# A helical minibinder against a Pseudomonas ASCH domain protein

The starting design was a 65-residue minibinder: QSELERALEIAQRQRSKYNRILRRVKKKFHATGEKDEALNKAIDVLVPIAPMYKKLIYKLEAALQ

Its target was an ASCH domain-containing protein from Pseudomonas: MKALSIRQPWAWLVANGHKDIENRDWATNFRGRFLVHASKGMTREEYEEARDYAARNGVTIPAPHELERGGIVGKASIIGCVYDSDSPWFFGKYGFELSDARPLPFQPMKGQLGFFEVEAAP

All structures and binding changes here were computed, not measured. Residues belong to the binder unless marked as the target's.

The binder laid two helices across a loop region and a helix of the target. On helix 1, Arg23 formed salt bridges with target Asp84 and Asp86, Lys26 hydrogen-bonded to the backbone of target Tyr83, Gly92 and Lys93, and His30 rested on target Tyr83 and Tyr94. On helix 2, Asn40, Ile43, Asp44 and Val47 surrounded target Lys93. Further along, Lys54 and Tyr58 leaned on target Tyr53, while Lys55 and Glu61 paired with target Glu49 and Arg56, respectively.

Each round modified the working design, the best one up to that point.

## Position 54 and target Tyr53 and Phe91

In round 1, P51S, K54H and K55Y were predicted to render the binder less potent than the starting design. His54 kept target Tyr53 and reached target Phe91, which Ser51, like the proline, only grazed. Tyr55 still lay against target Glu49 but lost the salt bridge, a plausible cause of the decline.

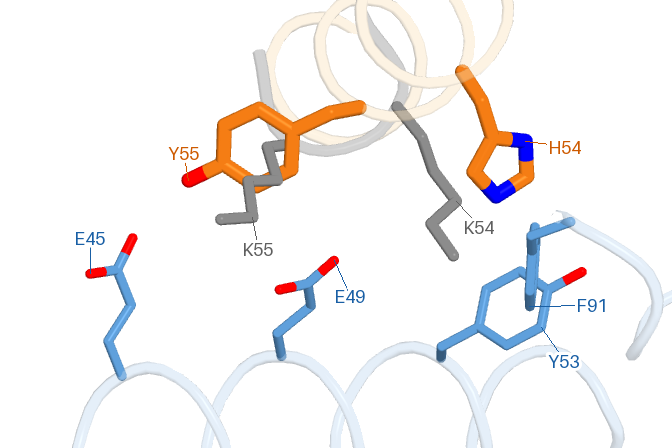
K54H and K55Y near target Glu49, Tyr53 and Phe91, with old side chains gray, new ones orange and target residues blue. Here and below, any dashes link polar atoms that lie close in one sampled model; only those that persist from model to model count as bonds in the text.

In round 2, K54L and A62V made a better predicted binder, which became the working design. Leu54 touched both target Tyr53 and Phe91, where lysine had met only the tyrosine, and a hydrophobic side chain probably suited these rings. Position 62 made no stable contact before or after, while Tyr58 shifted from target Tyr53 and Arg56 to target Asp52.

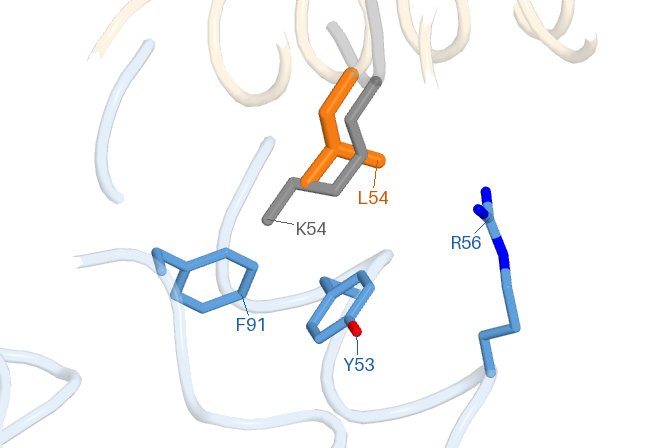
K54L beside target Tyr53, Arg56 and Phe91.

In round 3, Q14E, N40D and L54K severely compromised predicted affinity. Position 14 stayed off the interface, and Asp40 turned a hydrogen bond with target Lys93 into a salt bridge. Lys54 retained both aromatic contacts, so lost contacts did not explain the drop, though placing a charge against the rings may have been costly.

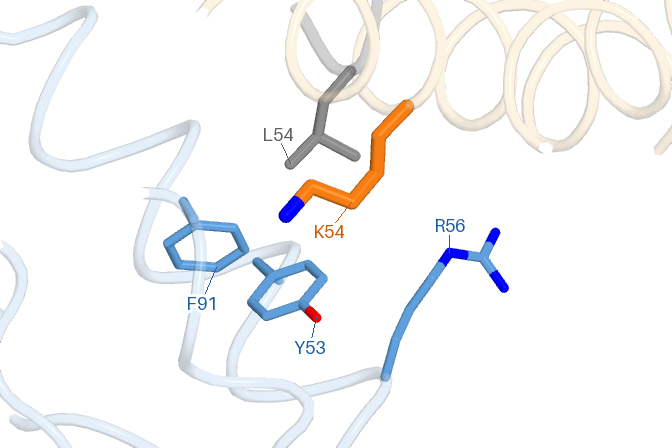
L54K beside target Tyr53, Arg56 and Phe91.

## Helix 1 at the target loops, helix 2 at target Arg56

With K26A and E34R in round 4, modelled engagement faded sharply. The variant could not be placed reliably on the target. Glu34, in the binder's loop, had made no lasting contact, so the likelier cause was removal of the Lys26 amino group that bonded to the target backbone.

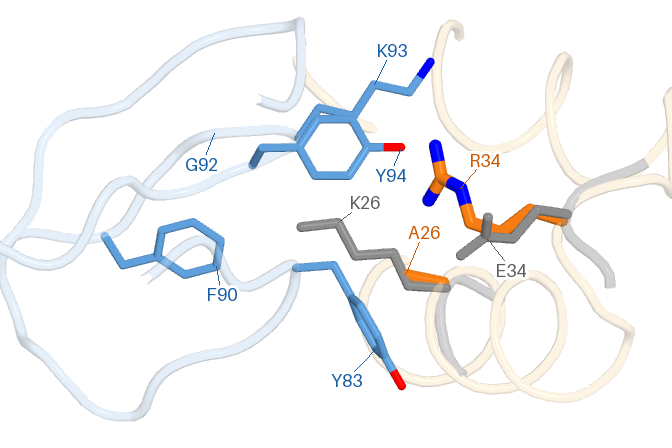
K26A and E34R, overlaid on the earlier pose, with target Tyr83, Gly92 and Lys93.

The K26A and K27R form of round 5 was predicted to perform far worse than the working design. Its placement was also uncertain. Lys27 had only brushed target Tyr83, which again pointed to the missing Lys26 hydrogen bonds, although K26A was never tested alone.

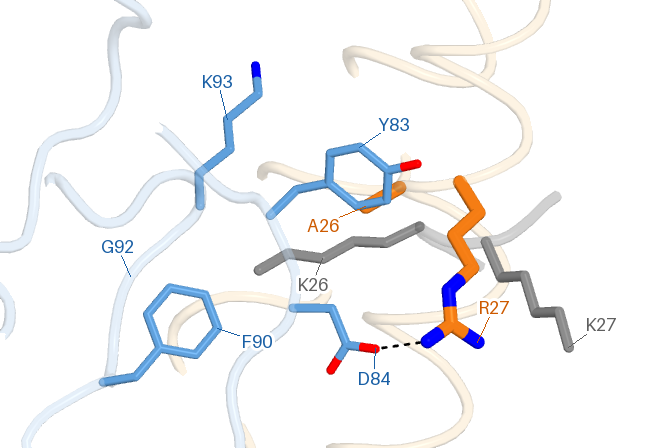
K26A and K27R near target Tyr83, Gly92 and Lys93.

In round 6, L54F, I57L and E61R were expected to render the binder far less potent. No dependable pose emerged. Arg61 put a positive charge where glutamate had paired with target Arg56, and Phe54 may have crowded the rings that leucine had fitted against. Ile57 had been only peripheral.

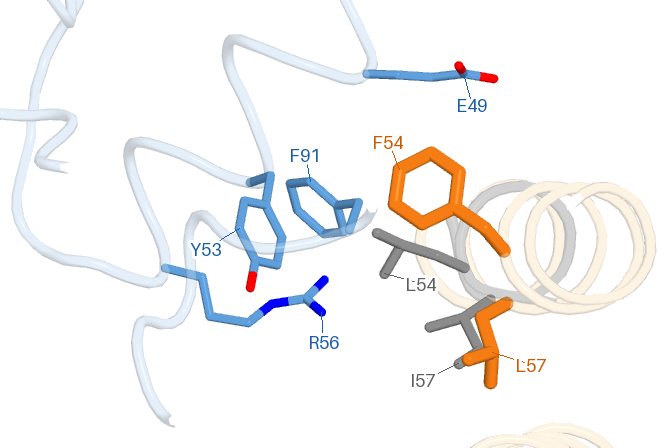
L54F and I57L, overlaid on the earlier pose, near target Tyr53, Arg56 and Phe91.

Relative to the working design, R23H, H30F and E61L in round 7 made a much poorer predicted binder. Its position was unresolved. The substitutions removed the charges that had paired with target Asp84 and Arg56 and changed the ring lying on target Tyr83 and Tyr94, any of which could have mattered.

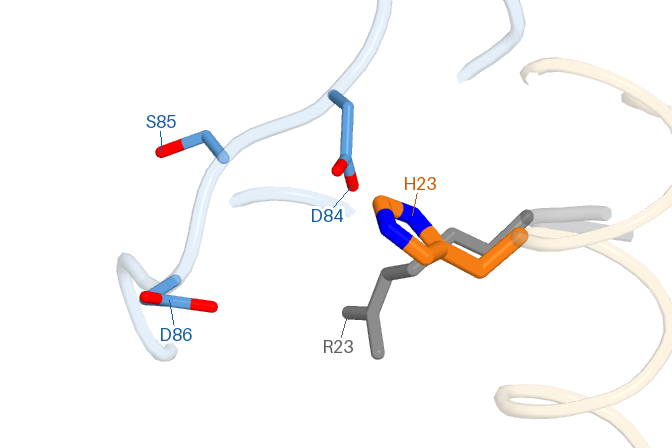
R23H, overlaid on the earlier pose, near target Asp84, Ser85 and Asp86.

## Position 58 along the target helix

In round 8, R15Y, A50T and Y58F left predicted affinity essentially unaltered. Neither Tyr15 nor Thr50 held a contact. Tyr58 had lain on target Glu48, Glu49 and Asp52, whereas Phe58 settled on target Tyr53 and Arg56, and Leu54 lost target Phe91. These changes may have cancelled out.

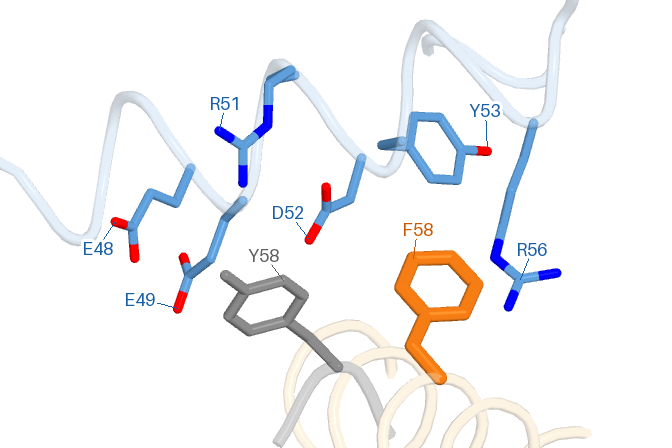
Y58F among target Glu48, Glu49, Asp52, Tyr53 and Arg56.

With I57L and Y58F in round 9, computed engagement remained about steady. Leu57 gave up a faint contact with target Arg56, Phe58 made the same move, and Leu54 again lost target Phe91. Removing the tyrosine hydroxyl seemed to offer no net gain, and neither Phe58 variant was kept.

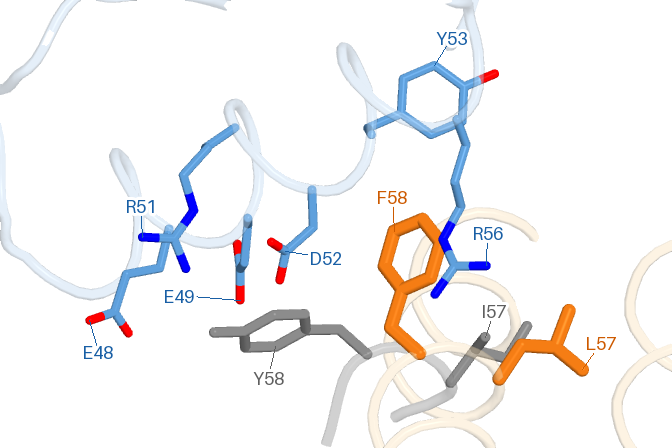
Y58F and I57L near target Asp52, Tyr53 and Arg56.

The D44N, I57V and Y58V form of round 10 was predicted to perform better than the working design and replaced it. Asn44 held target Lys93 by a hydrogen bond instead of a salt bridge, and position 57 still only skimmed target Arg56. Val58 kept just target Asp52, which Val62 also touched in this design. A smaller residue at 58 may have let the helices sit together more comfortably, but its contribution was not isolated.

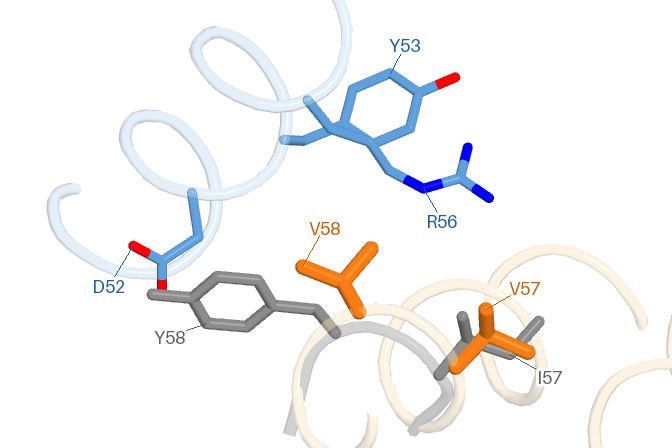
Y58V and I57V near target Asp52, Tyr53 and Arg56, with the old binder overlaid on the new pose.

## Around target Tyr83, Gly92 and Lys93

In round 11, K27E and V47D were computed to render the binder far less potent. No reliable complex was found. Val47 had sat against target Gly92 and Lys93, where burying a carboxylate was probably expensive despite the nearby lysine. Lys27 had made little contact, though its charge reversal could have contributed.

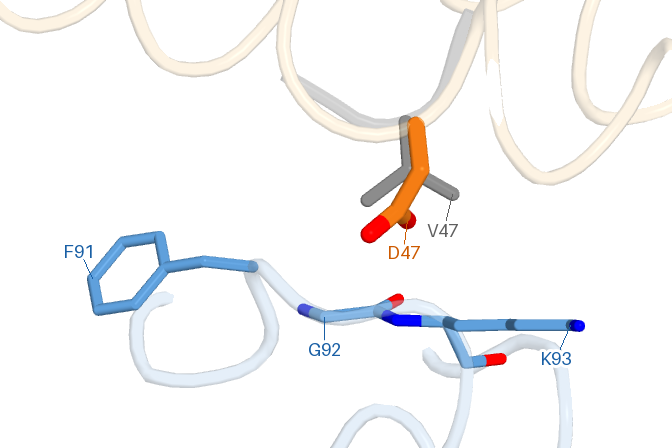
V47D beside target Phe91, Gly92 and Lys93.

In round 12, K26L and E61W made a much poorer predicted binder. The pose was again uncertain. Leucine could not supply the lysine's hydrogen bonds to the target backbone, nor tryptophan the salt bridge to target Arg56, so both ends of the interface probably suffered.

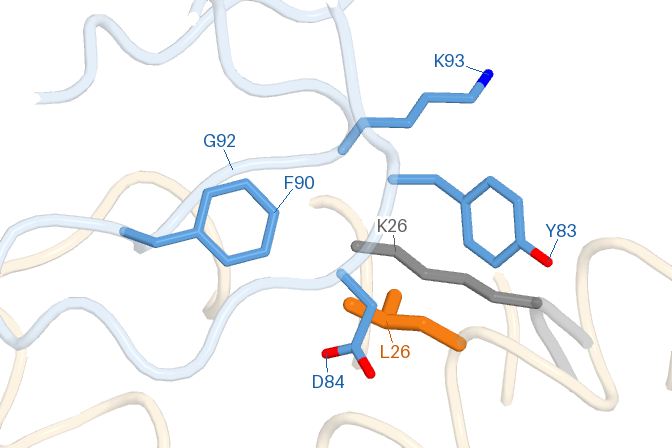
K26L, overlaid on the earlier pose, near target Tyr83, Gly92 and Lys93.

In round 13, K26R, K55L and V62W compromised predicted affinity. Arg26 preserved the backbone hydrogen bonds but leaned on target Phe90 in place of target Lys93. Leu55 lost the salt bridge to target Glu49, while Trp62 stayed on target Asp52. His30 also lost target Tyr94, and Leu54 lost target Phe91, suggesting that the bulkier residues disturbed the fit.

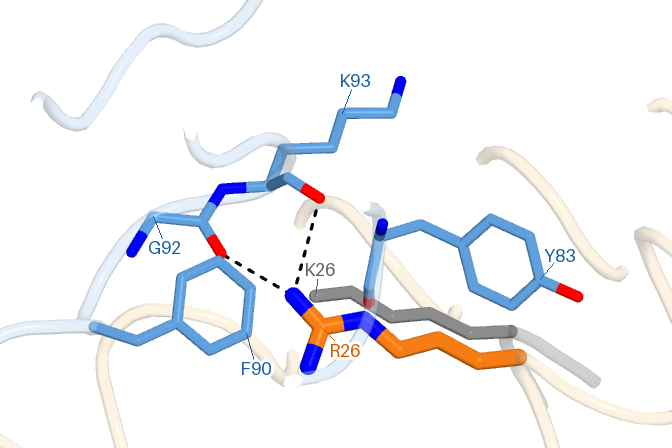
K26R among target Tyr83, Phe90, Gly92 and Lys93.

With K27M and E61I in round 14, modelled engagement fell steeply. The binder had no well-defined placement. Since Lys27 had hardly reached target Tyr83, losing the salt bridge between Glu61 and target Arg56 was the likelier explanation.

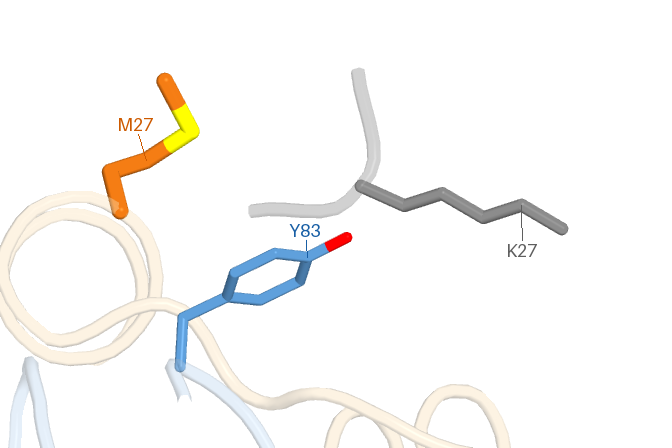
K27M, overlaid on the earlier pose, beside target Tyr83.

## Helix 2 at target Asp52 and Tyr53

The L22S and L54K form of round 15 was predicted to perform worse than the working design. Lys54 kept target Tyr53 and Phe91, and Arg15 no longer sat near the like-charged target Arg56, so the contacts offered no explanation. Charge beside the rings may again have hurt, or Ser22, away from the interface, may have destabilized helix 1.

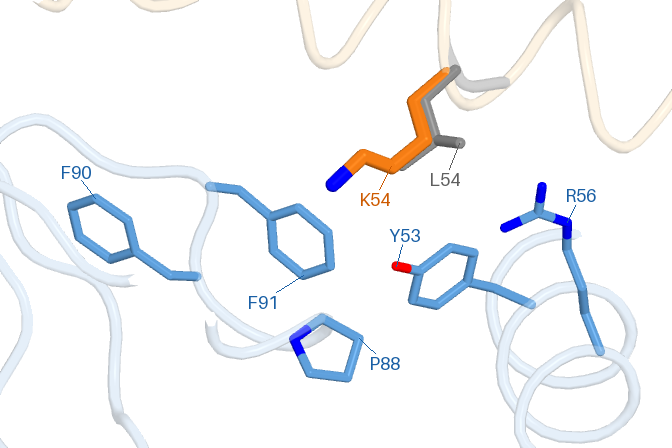
L54K near target Tyr53, Arg56, Phe90 and Phe91.

In round 16, K27R and V58Y were expected to render the binder less potent. Position 27 remained marginal. Tyr58 lay on target Tyr53 and Arg56 instead of Asp52, and Leu54 lost target Phe91. Although Arg15 was again clear of target Arg56, the result was consistent with a preference for a small residue at 58.

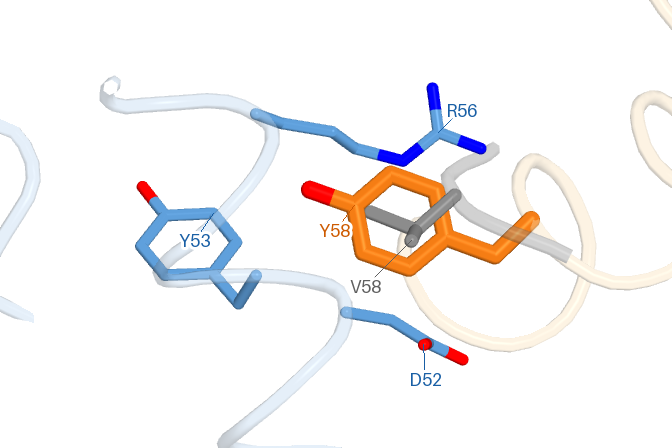
V58Y beside target Asp52, Tyr53 and Arg56.

## The interface as a whole

The best design came from round 10, carried D44N, K54L, I57V, Y58V and A62V, and was predicted to bind far better than the start, with a confidently modelled interface.

Its sequence was: QSELERALEIAQRQRSKYNRILRRVKKKFHATGEKDEALNKAINVLVPIAPMYLKLVVKLEVALQ

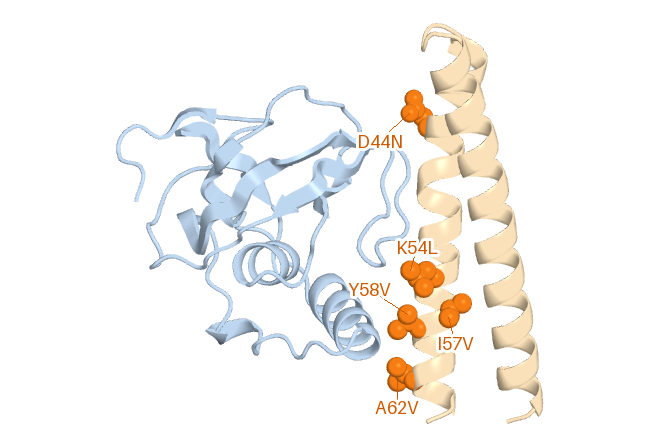
The final complex, with the target pale blue, the binder pale orange and side chains that differ from the start as orange spheres.

At the target loops, the predictions favored Lys26 for backbone hydrogen bonds, flanked by Arg23 at the target's aspartates and His30 at its tyrosines. Around target Lys93, they favored nonpolar Val47, with neutral asparagines sufficing at 40 and 44.

Along the target helix, they favored leucine at 54 against target Tyr53 and neighboring Phe91, compact valines at 58 and 62 against target Asp52, and the complementary charges of Lys55 and Glu61 at target Glu49 and Arg56.

They disfavored replacing Lys26, Lys55 or Glu61, placing charge at 47 or 54, and restoring a large ring at 58. Because every round combined substitutions, each of these preferences remained an inference.